# Stepwise replacements in a minibinder against a Schlafen-like helicase domain

The target was a Schlafen group 3-like DNA/RNA helicase domain-containing protein from Lachnospiraceae.

Target sequence: MILKYILIFSKFEKDMYRKETEVGLSRMVAGYAWPWISKKDQTKKDIEIQGIKRKWNHCTEGWVHTPEAIDEVGCIHSIQGYDLNYAFVILGKDIGYDKNTKQIIVRKELYFDQNGKRSTTYEQLLEYIKNIYYVLMTRGIKGTFLYVCDDDLREYLSQYIEVEN

Starting minibinder: HRVTIEEAIKKVKEIMEQIDERKEAIGYEFLKNALAMLEYNLDDYDKDIIADLIDYAEALIESANPKLKKLVEELLEKLEELYNQ

In silico complex, binder last:
């Protein structure tokens, strides 16, 4: 099983499409780090990274097998219960690393779960967001590639996870 | 005077001009998301989105440096007026 991170988002995207061509069931997935603007207007994009725009999943049930899925970003609900060949996981700025305390942190100001986890304690939110990413990172039976938005978290993870050039 | 969504958008853009994305990455990300959420409200007003932005702004203020905190507090005042009118 492969676990690597990619520094350039255009390469992250290209590698995902290549895995889809080679074996299929290659999907880009993320935690709730961007508001779901496209929910009411499917012409909108929700996620912009290094100038590249993508939209959230257009549905949750059965999303993995829809023809649109390769061009979208799935959330935990759209991929939970499905096996992927490859998971291309975006770690948004909802999760980060604090160099001073040497701990993984979460940022409720950048966590966009409209189903109401905002009244939870910080510690409960920390565990919930960590679990979201754990689920996303374990969906790819052949491998997982990460794109890490938080600079300090990316630096921390680089001690344990090899870069994909 | 009533606060408009357009005035809130203008305030977000003014704050973005006053901070350095590289030095204030988290605040800048908040502001980008706030802009997208307010622009959504221009097309289809949703008071719950304004309430969410208030909560996000309050969360950011807890960790912001003094300059960013003051700027976001000014935005928060506009959001609260917008929500309550």
């Amino acid at each position: 099983m492969i676990l690597k991170y990619i520094l350039i988002f255009s390469k992250f995207e290209k590698d995902m499409y290549r895995k889809e061509t080679e074996v299929g069931l290659s999907r880009m997935v993320a935690g709730y780090a961007w508001p779901w603007i496209s929910k009411k207007d499917q012409t909108k994009k929700d996620i912009e990274i290094q100038g590249i725009k993508r939209k959230w999943n257009h549905c949750t049930e059965g999303w993995v097998h829809t023809p649109e899925a390769i061009d979208e970003v799935g959330c935990i609900h759209s991929i939970q219960g499905y096996d992927l060949n490859y998971a291309f996981v975006i770690l948004g700025k909802d999760i980060g690393y604090d160099k001073n305390t040497k701990q993984i942190i979460v940022r409720k100001e950048l966590y966009f779960d409209q189903n109401g986890k905002r009244s939870t304690t910080y510690e409960q939110l920390l565990e919930y967001i960590k679990n979201i990413y754990y689920v996303l990172m374990t969906r790819g039976i052949k491998g997982t590639f990460l794109y890490v938005c938080d600079d300090d978290l990316r630096e921390y993870l680089s001690q344990y996870i090899e870069v994909e050039n | 005077h009533r606060v408009t969504i357009e005035e809130a958008i203008k305030k977000v853009k003014e704050i973005m001009e006053q901070i350095d994305e590289r030095k204030e990455a988290i605040g800048y990300e908040f502001l980008k998301n706030a802009l997208a959420m307010l622009e959504y409200n221009l097309d289809d007003y949703d008071k719950d989105i304004i309430a969410d932005l208030i909560d996000y702004a309050e969360a950011l203020i807890e960790s912001a440096n003094p300059k960013l905190k003051k700027l976001v507090e000014e935005l928060l005042e506009k959001l609260e007026e917008l929500y309550n009118q």

All structures and binding effects described here were predicted by computation, not measured.

## Step 1: E29L

Introduced into the starting binder, E29L was a large setback for predicted binding. In helix 2, E29 had rested against the target's K93 and L110. With leucine, the binder could not be placed reliably on the target. Losing a carboxylate beside a lysine may have been the cost, but there was no dependable model to inspect.

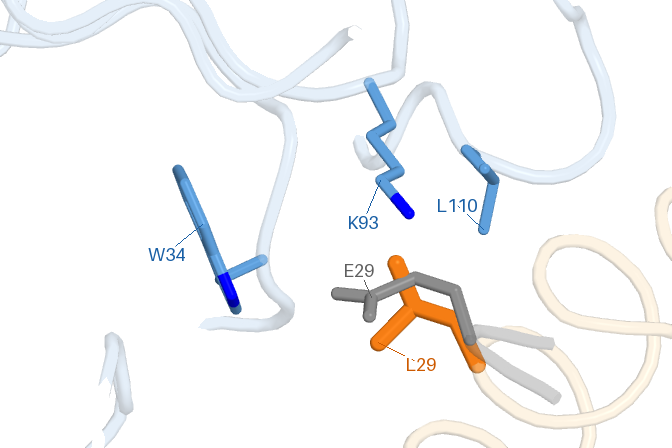
E29L, with the old side chain in gray, the new one in orange, and target residues W34, K93 and L110 in blue. Here and below, any dashes link polar atoms that lie close in one sampled model; the text follows the consensus of the predictions, so the two can differ.

## Step 2: A36W

Compared with the parent, still the starting design, A36W was predicted to bind more weakly. The helix 2 alanine had only grazed the target's I37, whereas tryptophan reached its D46 and E48. Those acidic residues were probably poor partners for a large, mostly nonpolar ring.

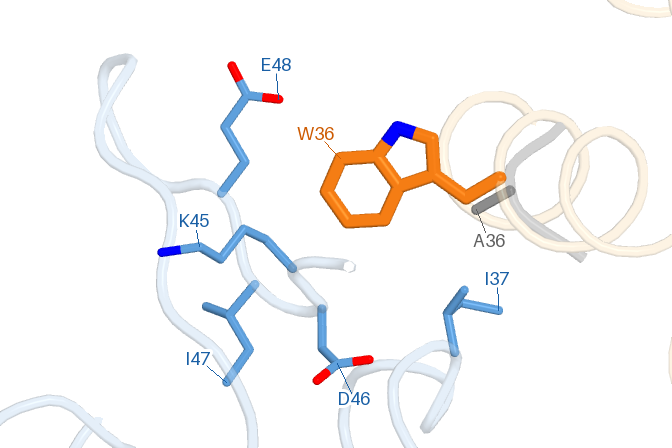
A36W with target residues I37, D46 and E48.

## Step 3: M37L

M37L looked like an improvement in modelled binding. The helix 2 methionine had lain against the target's P35, and leucine kept that contact while adding the target's I37. A branched, less flexible side chain may have suited this nonpolar patch. The variant became the parent.

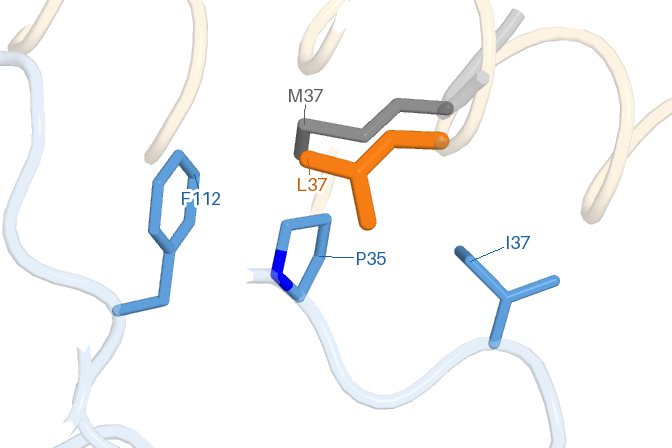
M37L with target residues P35, I37 and F112.

## Step 4: A25V

A25V left predicted binding about where it was. Valine turned a glancing helix 2 contact with the target's K93 into real packing, and the binder's E29 formed a salt bridge to that lysine. However, the binder's L37 lost the target's I37, perhaps offsetting the gains. The parent was kept.

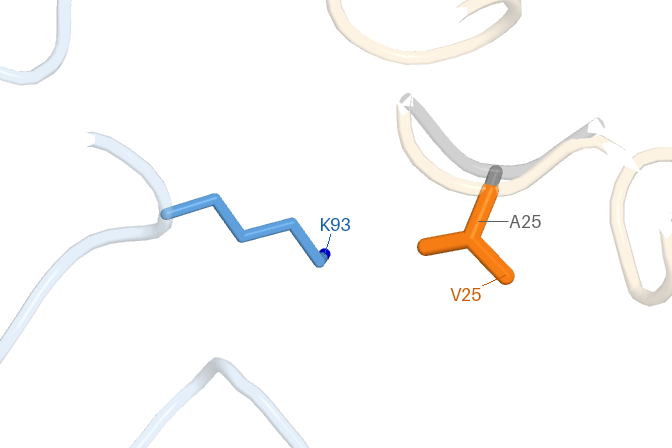
A25V with target residue K93.

## Step 5: E29N

In this parent, E29N was a major setback for computed binding. Asparagine lay against the target's L110, as glutamate had. Elsewhere, the binder's K32 gained a salt bridge to the target's E48, while its L37 and A59 lost the target's I37 and K108, respectively. With both a nonpolar and a shorter polar replacement faring badly, the position seemed to need glutamate's charge, its reach, or both.

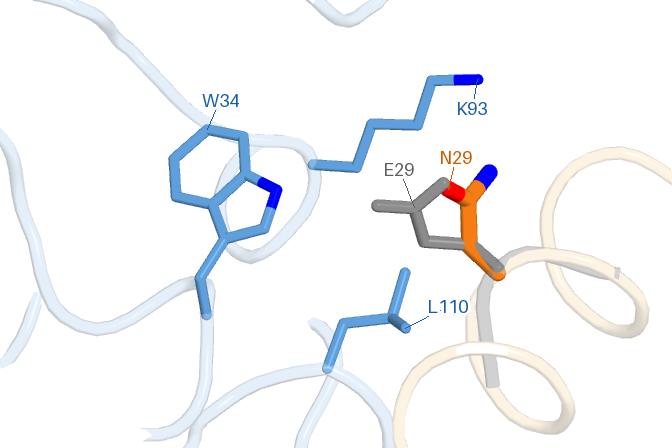
E29N with target residues W34, K93 and L110.

## Step 6: A59L

The A59L variant and the parent were predicted to bind about equally. In helix 3, alanine had touched the target's K108, and leucine extended to E109 as well. But the binder's L60 lost E109, and its L37 lost the target's I37. The extra bulk seemed merely to redistribute the packing, and it was not adopted.

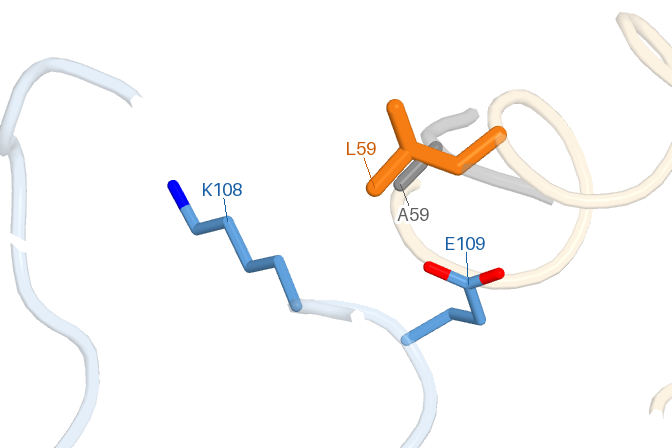
A59L with target residues K108 and E109.

## Step 7: A25Q

As predicted, A25Q looked like a wash. Alanine had brushed the target's K93, and glutamine only skimmed K93 and D151. Since valine had also made little difference, position 25 appeared to be a tolerant spot at the edge of the interface. Alanine stayed.

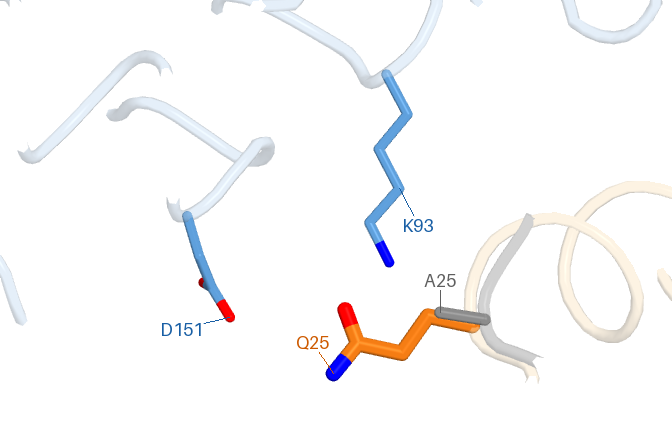
A25Q with target residues K93 and D151.

## Step 8: N41D

The predicted consequence of N41D was stronger binding. Neither side chain at this helix 2 position made lasting contact with the target. Next door, the backbone of the binder's Y40 gained a hydrogen bond to the target's K40, while the binder's L37 lost the target's I37. Added negative charge near that lysine might have helped, though no direct contact explained the gain. N41D joined M37L in the parent.

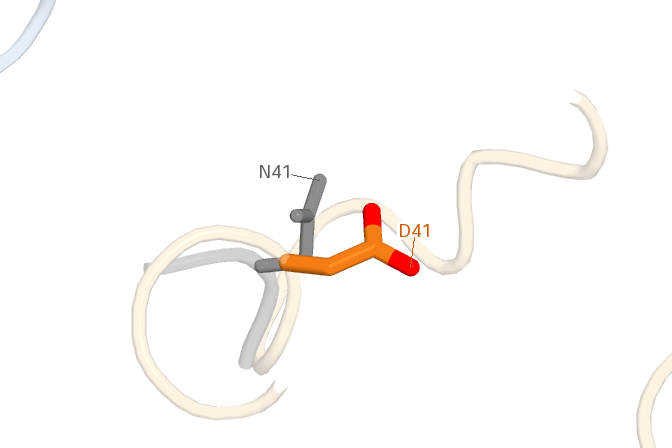
N41D, with no target residue near enough to be drawn.

## Step 9: I26W

Placed in the new parent, I26W was a severe setback for predicted binding. The helix 2 isoleucine had nestled against the target's R107 and L110. Tryptophan touched both, plus K93 and G96, but the backbone hydrogen bond from the binder's Y40 to the target's K40 disappeared. The ring may have been too large for the site, shifting the helix enough to disturb its other end.

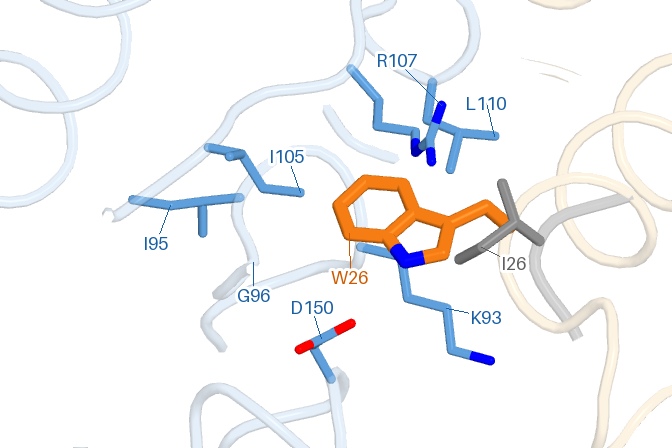
I26W with target residues K93, G96, R107 and L110.

## Step 10: L60V

Set against the parent, L60V was expected to bind about as well. Both leucine and valine leaned on the target's E109 from helix 3, so this contact apparently did not need the longer side chain. Leucine was retained.

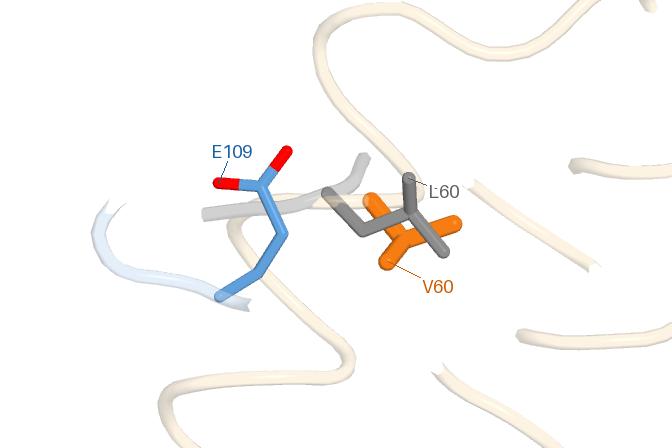
L60V with target residue E109.

## Step 11: L37I

L37I looked like a step backward in modelled binding. Isoleucine met the target's P35 and F112, just as leucine had in this parent. The binder's I26 picked up the target's E109, and its Y40 now hydrogen-bonded to the backbone of the target's K40 instead of using its own backbone. The binder's D44 lost its salt bridge to that lysine. Branching closer to the main chain may have nudged the helix, and the parent was kept.

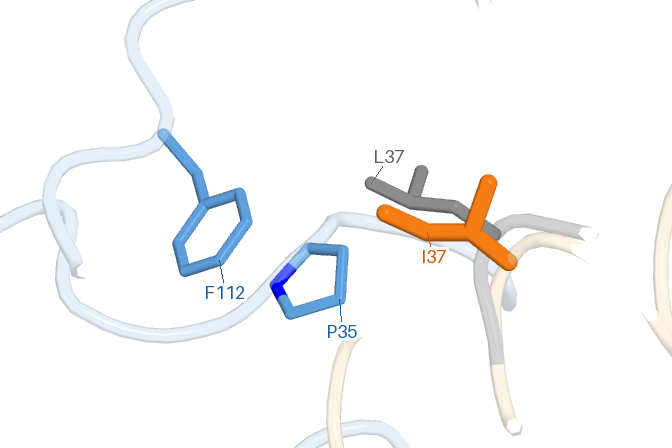
L37I with target residues P35 and F112.

## Step 12: L37E

L37E sharply weakened predicted binding. Leucine had sat against the target's P35 and F112, but glutamate gave no trustworthy arrangement of the complex. Burying a carboxylate against proline and phenylalanine would mean shedding water without gaining a polar partner, a plausible reason for the result.

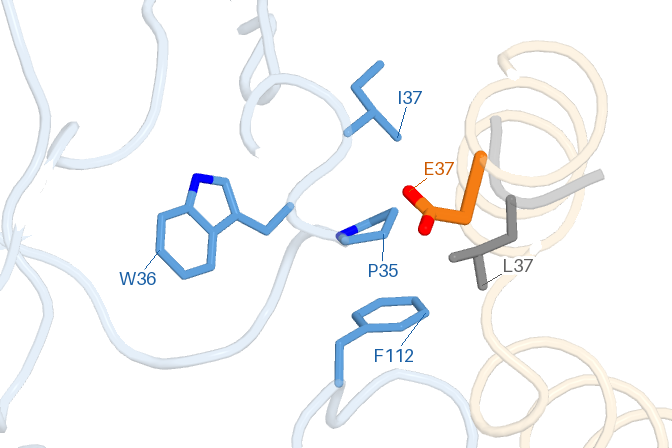
L37E with target residues P35, W36, I37 and F112.

## Step 13: Y56K

Introduced into helix 3, Y56K was an improvement for predicted binding. Like tyrosine, lysine lay against the target's E109 and F112 and hydrogen-bonded to the backbone of its Y111. Elsewhere, the binder's E29 gained a hydrogen bond to the target's W34, and its K32 and D55 formed salt bridges with the target's E48 and K108, respectively. The binder's A59 lost the target's E109.

Lysine offered a nonpolar stem for packing and a positive charge near E109, and its slimmer shape may have let both helices settle closer. The replacement was carried forward.

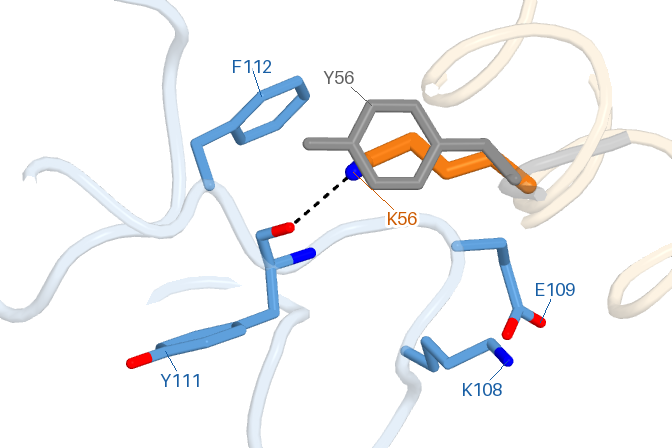
Y56K with target residues K108, E109, Y111 and F112.

## Step 14: A51E

The A51E variant was predicted to bind much like its parent. Neither residue at this helix 3 position engaged the target consistently, so the new charge presumably had nothing to act on. It was not kept.

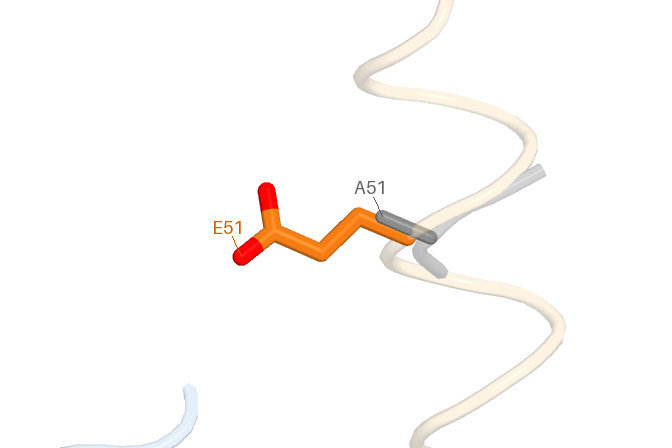
A51E, with no target residue near enough to be drawn.

## Step 15: L37M

In the predictions, L37M looked like a draw. The restored methionine contacted the target's P35 and F112, as leucine had. Leucine's earlier advantage may therefore have depended on the surrounding sequence, which had since acquired N41D and Y56K. The parent remained unchanged.

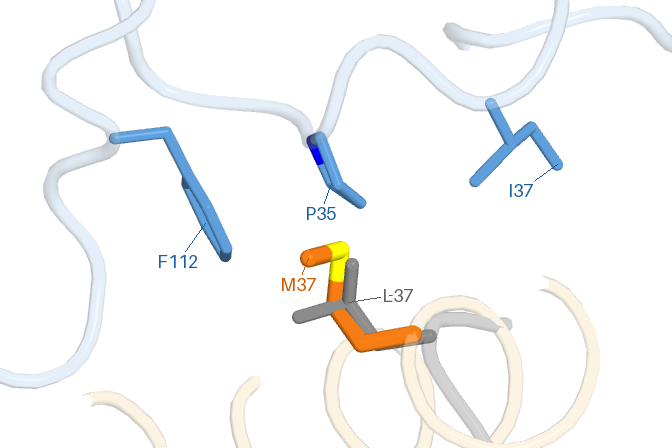
L37M with target residues P35, I37 and F112.

## The final design

The best design carried M37L, N41D and Y56K. It was predicted to bind far better than the starting binder, with a confidently modelled interface.

Final sequence: HRVTIEEAIKKVKEIMEQIDERKEAIGYEFLKNALALLEYDLDDYDKDIIADLIDKAEALIESANPKLKKLVEELLEKLEELYNQ

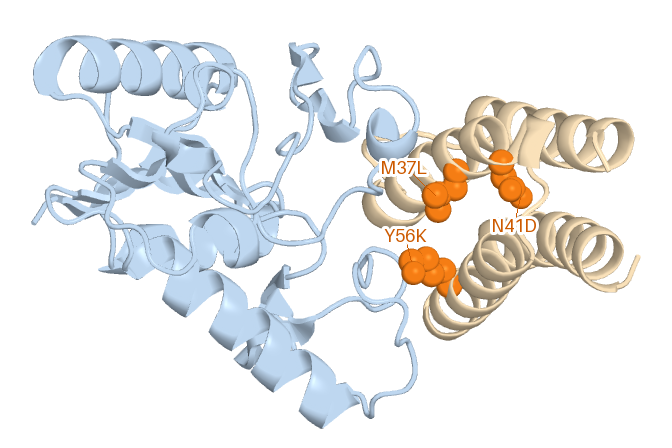
The final complex, with the target in pale blue, the binder in pale orange, and side chains that differ from the start as orange spheres.

## What this target wants from a binder

The predictions favored a helix 2 with well-fitted side chains along the target's loops. Binder position 26 preferred isoleucine to tryptophan against the target's K93, R107 and L110. Position 29 favored glutamate beside the target's W34, K93 and L110. Position 37 favored leucine or methionine on the target's P35 and F112, and position 41 favored aspartate despite lacking a steady contact. In helix 3, position 56 favored lysine against the target's E109, Y111 and F112.

Other binder residues supported the modelled interface but were never varied. N33 lay on the target's P35 and F112, and Y40 on its I37 and K40. K32 paired with the target's E48, D44 with its K40, and D55 with its K108 and R118.

Binder positions 25, 51, 59 and 60 tolerated the replacements tried, with no clear gain. The predictions argued against tryptophan at 26 or 36, leucine or asparagine at 29, and isoleucine or especially glutamate at 37. Overall, they favored matching shape and charge over simply touching more of the target.